Side-chain swaps in a minibinder against a YbjN domain-containing protein

The starting design is a 63-residue helical minibinder that rests its first and third helices against a YbjN domain-containing protein from Actinomycetes. All structures and outcomes here are computed, by predicting each complex and evaluating its interface, and none is measured.

Target sequence: MSVPFAVPNDECTPYPLTFERLLSHVHEMGYELDVIAEGRAAGAVFDSVPFLISIDQSGRFLSIRAMWETGLDVPRSTRPLFAAADSWNREKYFPTVYSMPSEQGTSIVFADFVLDTAAGVSKDQLTQNVSAGVSTGISAIEYMKQAAEQTLGWTDPRAK

Starting design: MSEYQKYKKKVLMKFFKKFREEGEFTEEDKKVIEEIIKYLEENYDEDEVAGIIQHLKSILLLI

Modelled complex:
């Protein structure tokens, strides 16, 4: 149960972000989210890239996380994926890119965009940050796919 | 830039230089990385730092 608060009558005044506000706002932006964990997290697919959009336990941090299941085996792919992720992370404040082993022994790539909402967010800020999190997440995944094509012979199974 | 973002950049630059210059990570690097991960876990919210922690953990896979 969220604490009631006044909703400003303009697009520029910050006010607290709740998971319910996030869902409503993203819906107004024209996107549909699939709630995965009530009050905490929702899934979506943007431009064929799966995302997890969540608010942390404190209610302070909004996370927009893109995901790519590479299908590449961990021993062969870990170093090239690390090198690509490291080059991205060095040049960009967000998203943060990394890879992890799956239970099946293949690499999964993530791109995390995190927004600190301690001071609240305005309607305009929320639109701008959700849009940025989604667009930069897509760009980061594309970057990683291109690196994997060049260094690991990865091919997009959806190609043509 | 937040204090977290300043620290993140410092950490990334440290290991970028090591990787570029040496091409490998060592058991001493493992200890340093584990200390940095512990510091991040103790001083920042888990969701804020999840990405950099996992990036650092991928270095441990290269050791």
């Amino acid at each position: 149960m969220s604490v009631p608060f006044a909703v400003p009558n303009d697009e520029c005044t910050p006010y607290p972000l709740t998971f319910e506000r996030l869902l409503s706002h993203v819906h107004e932006m024209g996107y549909e989210l699939d709630v995965i964990a009530e009050g905490r997290a929702a899934g979506a697919v943007f431009d064929s890239v799966p995302f997890l959009i969540s608010i942390d336990q404190s209610g302070r941090f909004l996370s927009i996380r893109a995901m790519w299941e590479t299908g590449l085996d961990v021993p062969r792919s870990t170093r090239p994926l690390f090198a690509a992720a490291d080059s991205w992370n060095r040049e960009k404040y967000f998203p943060t890119v990394y890879s992890m082993p799956s239970e099946q022994g293949t690499s999964i790539v993530f791109a995390d965009f995190v927004l600190d909402t301690a001071a609240g967010v305005s309607k305009d800020q929320l639109t701008q940050n959700v849009s940025a999190g989604v667009s930069t997440g897509i760009s980061a995944i594309e970057y990683m796919k291109q690196a994997a094509e060049q260094t690991l012979g990865w091919t997009d199974p959806r190609a043509k | 830039m937040s204090e977290y973002q300043k620290y993140k950049k410092k950490v990334l630059m440290k290991f970028f230089k090591k990787f570029r210059e040496e091409g490998e990570f060592t058991e001493e690097d493992k200890k340093v990385i584990e200390e940095i991960i512990k510091y991040l876990e103790e001083n920042y919210d888990e969701d804020e730092v999840a990405g950099i922690i996992q990036h650092l953990k991928s270095i441990l896979l290269l050791i």

Binder helix 1 runs along the target helix bearing F82, N89 and R90. Helix 3 reaches from target D56 and F61, across Y98, to T78 and F82. Each round alters the current lead, initially the starting design, and its swaps are kept only where stated.

Round 1 swaps L to P at position 12, F to Y at 16 and I to T at 59, and computed binding drops sharply. Binder L12, F16 and I59 originally touch target N89, R90 and F82, respectively, but the variant cannot be placed reliably. Proline may disrupt helix 1, although its effect is not isolated.

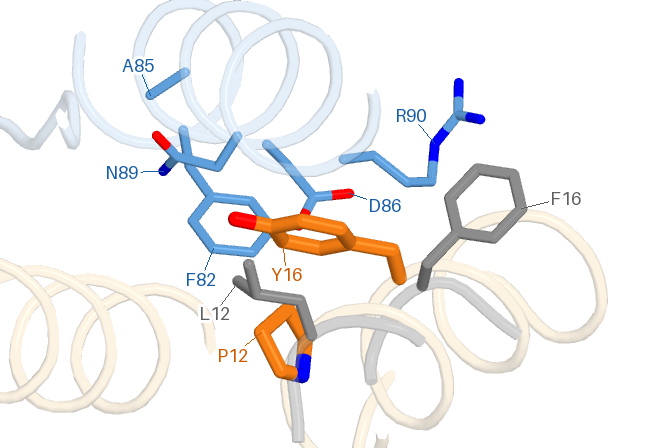
F to Y at 16 and L to P at 12, overlaid on the earlier pose near target D86, N89 and R90, with old side chains gray, new ones orange and target residues blue. Dashes in these pictures mark polar contacts in a single prediction; the discussion ignores those that don't recur across predictions.

Round 2 swaps K to R at position 9, F to Y at 16 and D to M at 47, giving a much better predicted binder that becomes the current lead. Binder R9 gains a hydrogen bond to the backbone of target R90, and binder Y16 keeps an aromatic ring against that residue. Binder D47 sat beside the like-charged target D56, whereas methionine spreads over target S54, I55, D56, F61 and S63. Trading repulsion for packing plausibly contributes to the shared gain.

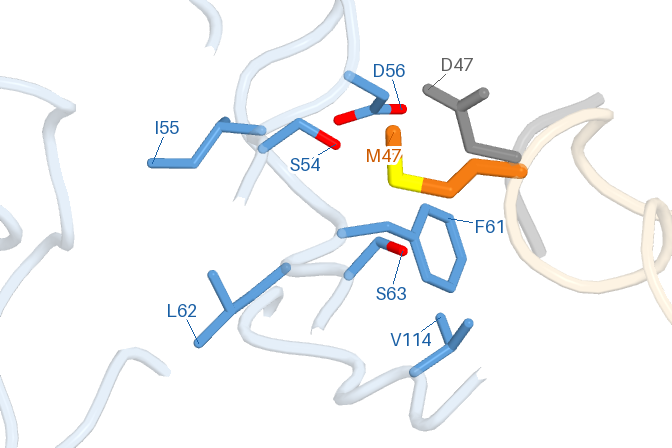
D to M at 47, with target S54, D56, F61 and S63.

Round 3, Q to K at position 54 with H to I at 55, is predicted to be harmful. Lysine preserves the contacts with target Y98 and M100. Isoleucine touches target Y98 but gives up histidine's packing against target F82, A85 and D86 and its hydrogen bond to D86, a likely cost.

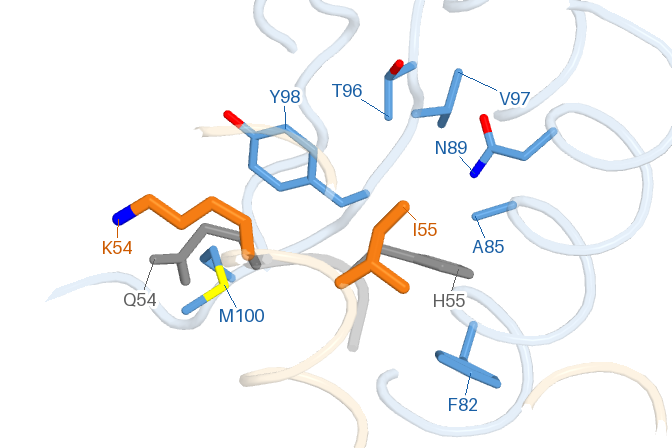
H to I at 55 and Q to K at 54, with target F82, A85, Y98 and M100.

Round 4 swaps L to S at position 12, Y to F at 16 and G to S at 51, and predicted affinity is much lower. Binder positions 12 and 16 now only graze target R90, and the contact with target N89 disappears. Binder S51 adds packing and a hydrogen bond to target D112, apparently without compensating.

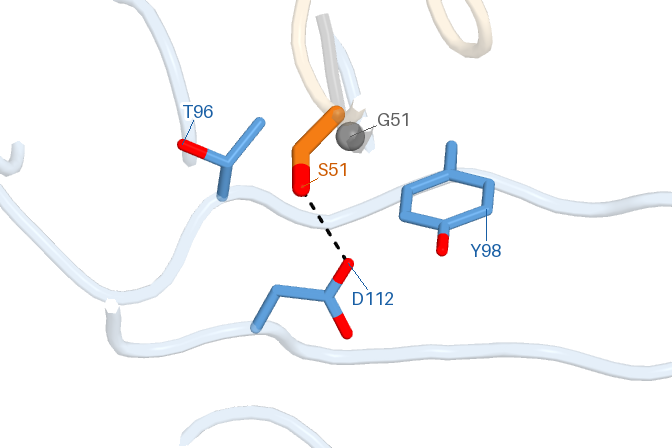
G to S at 51, with target T96, Y98 and D112.

Round 5 combines G to P at position 51, Q to F at 54 and S to L at 58, and is strongly disfavored by the calculation. Proline and leucine add contacts, but phenylalanine loses target M100, and binder L61 and L62 leave target T78. Proline or the added bulk may distort the fit of helix 3.

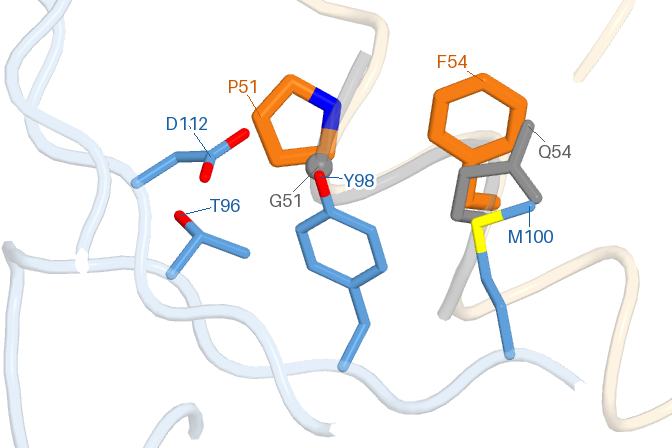
G to P at 51 and Q to F at 54, with target T96, Y98, M100 and D112.

Round 6 swaps only M to Q at position 1, and computed binding goes down. Methionine lies against target Y93, while glutamine finds no lasting partner, suggesting that this ring prefers a nonpolar neighbor.

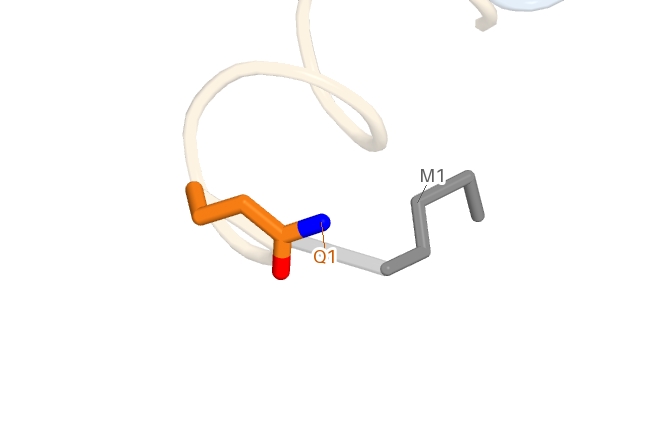
M to Q at 1, with the old binder overlaid on the new pose.

Round 7 swaps only A to R at position 50, and predicted affinity is higher, making this the current lead. Alanine scarcely reaches the target, whereas arginine forms a salt bridge with target D112 and a hydrogen bond to target S63. These appear to outweigh the nearby positive charge of target R65.

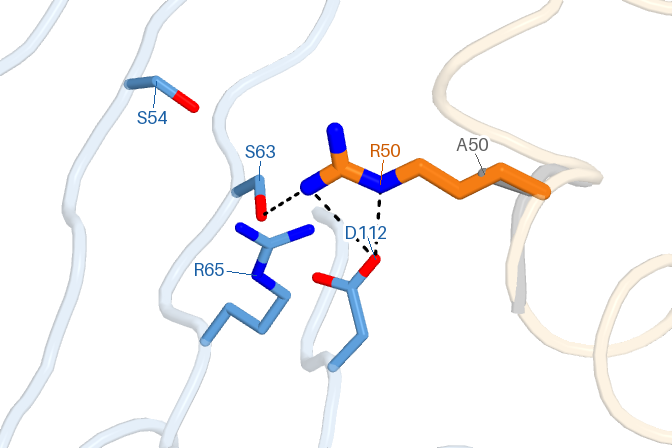
A to R at 50, with target S63, R65 and D112.

Round 8 swaps K to Q at position 8, D to L at 45 and E to K at 48, yielding a much poorer predicted binder. Binder position 8 loses its hydrogen bond to target T96, and position 48 leaves target F61. Leucine removes a like-charge pairing with target D56, but any benefit seems overwhelmed.

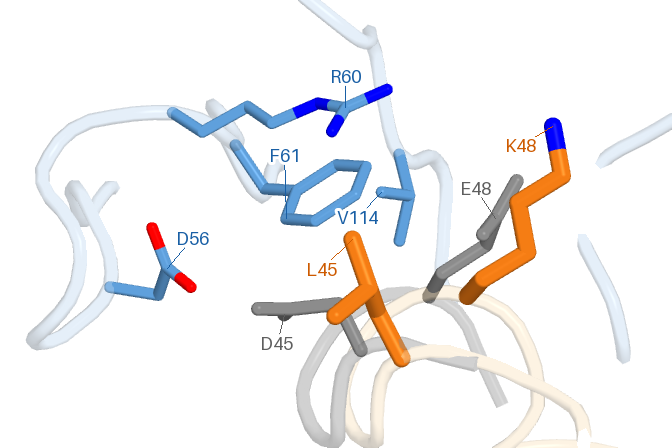
D to L at 45 and E to K at 48, with target D56, R60 and F61.

Round 9, L to A at position 12 with E to L at 24, is predicted to be very harmful. Alanine no longer reaches target N89 and R90, and leucine cannot keep glutamate's salt bridge to target R79. Either loss could contribute.

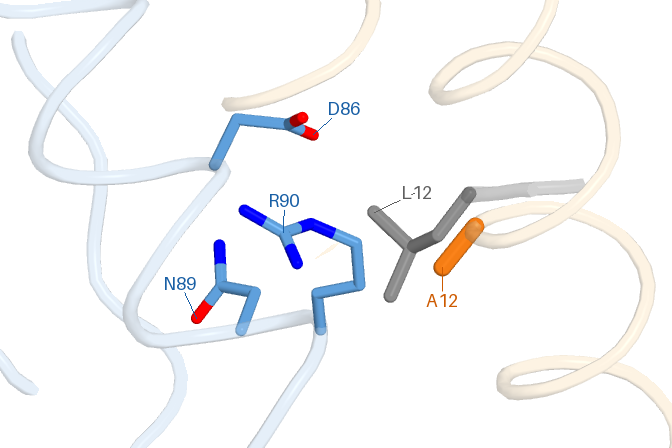
L to A at 12, with target D86, N89 and R90.

Round 10 swaps E to S at position 24 and I to M at 52, and computed binding is essentially unchanged, so the current lead stays. Methionine, like isoleucine, only brushes target T96. The salt bridge to target R79 is again lost, which points to the shortening of binder L12 as the likelier problem in round 9.

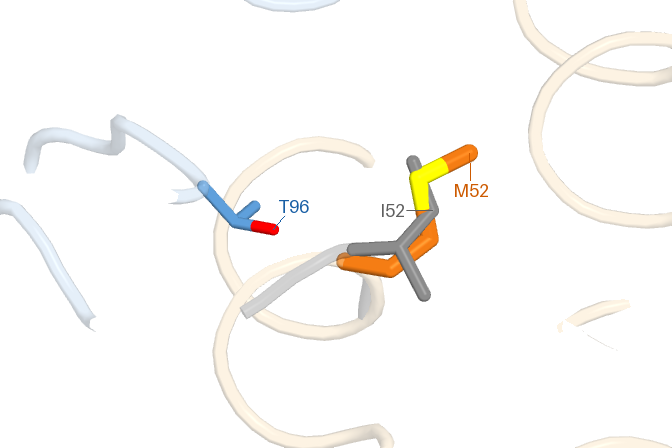
I to M at 52, with target T96.

Round 11, F to Y at position 19 with F to L at 25, is disfavored by the calculation. Tyrosine keeps target R79 and adds target F82, but leucine loses the binder loop's contact with F82. That pairing of aromatic rings may be hard to replace.

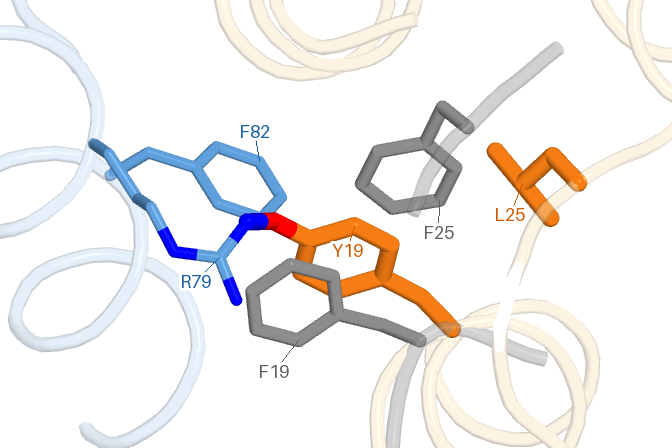
F to Y at 19 and F to L at 25, with target R79 and F82.

Round 12 swaps K to L at position 8 and F to R at 25, and predicted affinity is far lower. No dependable pose emerges, so the new contacts are unknown. Leucine cannot supply lysine's hydrogen bond to target T96, and arginine may suit target F82 less well than phenylalanine does.

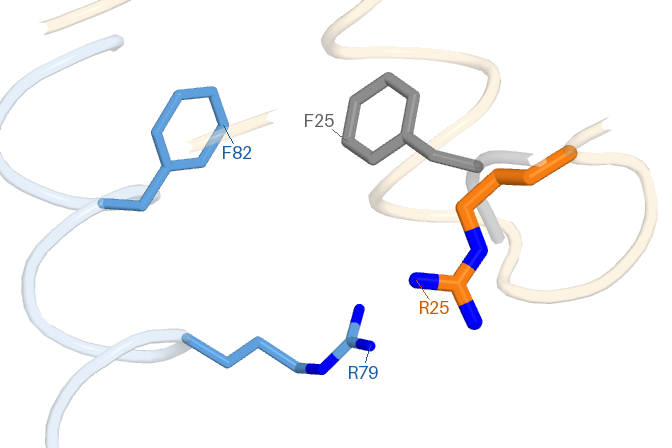
F to R at 25, with target R79 and F82.

Round 13 swaps M to I at position 47 and R to S at 50, producing a poorer predicted binder. Isoleucine retains target D56, F61 and V114 but loses S63. Serine forfeits arginine's bonds to target D112 and S63, consistent with round 7.

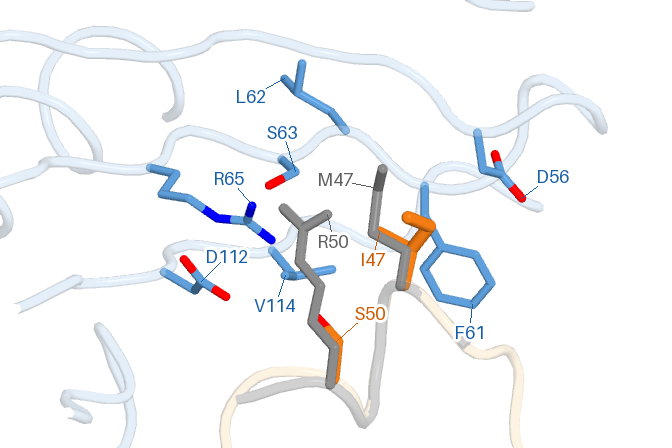
M to I at 47 and R to S at 50, with target F61, S63, D112 and V114.

Round 14 swaps F to A at position 25 and M to H at 47, and computed binding falls steeply. Alanine loses target F82, histidine misses target S63 and V114, and binder R50 no longer hydrogen-bonds to target S63. Weakening two separate patches may explain the size of the drop.

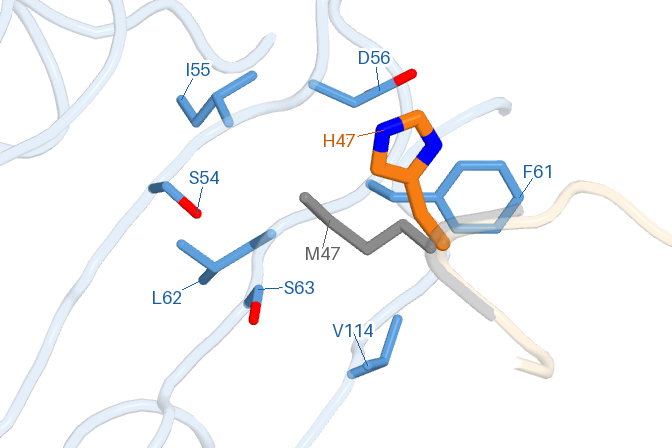
M to H at 47, with target D56, F61, S63 and V114.

Round 15, F to W at position 19 with I to L at 52, is favored by the calculation and becomes the current lead. Where phenylalanine touched target R79, the larger tryptophan covers target F82 and A83, and binder L61 gains target P101. Position 52 still only skims target T96. Better nonpolar packing is a plausible cause, though neither swap is tested alone.

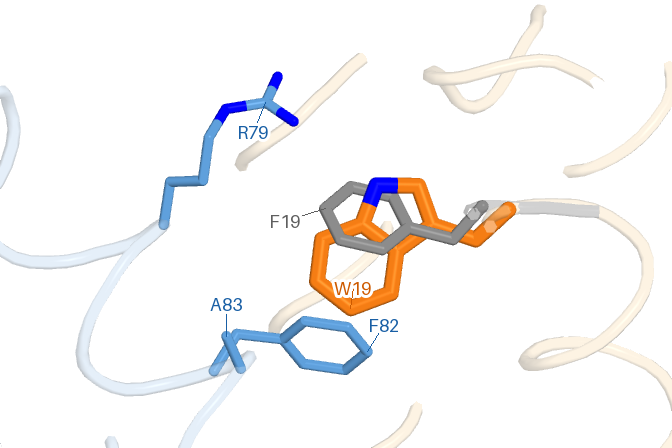
F to W at 19, with target R79, F82 and A83.

Round 16 swaps M to V at position 1, F to L at 25 and L to Y at 52, and is predicted to be strongly harmful. Valine still meets target Y93, and tyrosine makes little contact. Binder position 25 again loses target F82, while binder W19 loses target A83 and binder L61 loses target T78, suggesting a looser hold on the target helix.

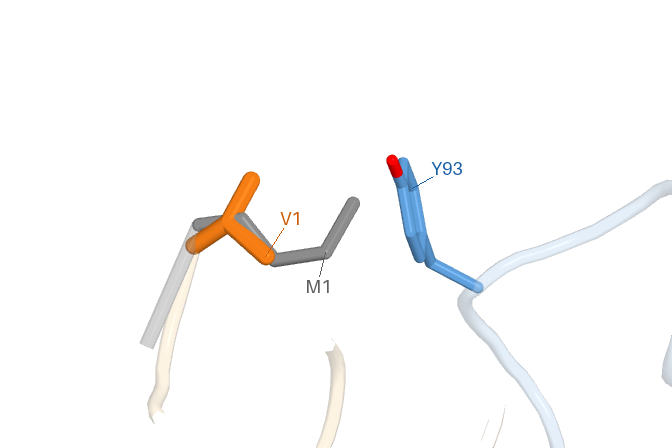
M to V at 1, with target Y93.

The best design is the round 15 variant, a far better predicted binder than the start. It carries R9, Y16 and M47 from round 2, R50 from round 7, and W19 and L52 from round 15.

Final design: MSEYQKYKRKVLMKFYKKWREEGEFTEEDKKVIEEIIKYLEENYDEMEVRGLIQHLKSILLLI

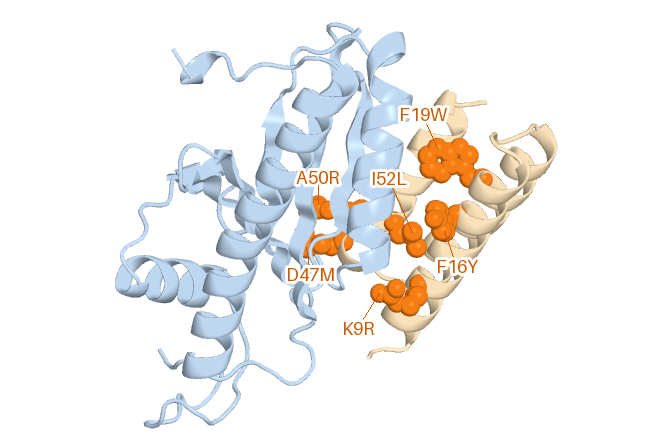
The final complex, with the target pale blue, the binder pale orange and side chains that differ from the start as orange spheres.

Around target F82, the predictions favor a nonpolar cluster of binder W19, F25, I59 and L62, with binder H55 adding a hydrogen bond to target D86. Along helix 1, they favor leucine at 12 against target N89, arginine at 9 and an aromatic ring at 16 by target R90, and lysine at 8 bonded to target T96. On the target's strands, they favor a flexible, uncharged methionine at binder position 47 and an arginine at 50 that reaches target D112. Methionine at 1 is preferred to glutamine beside target Y93.

Only positions 1 and 50 are tested singly, so the other preferences are inferred from grouped swaps and modelled contacts. With that caution, the predictions argue against proline within the contacting helices, an acidic residue at 47 next to target D56, small side chains at 12 or 50, and loss of the aromatic ring at 25.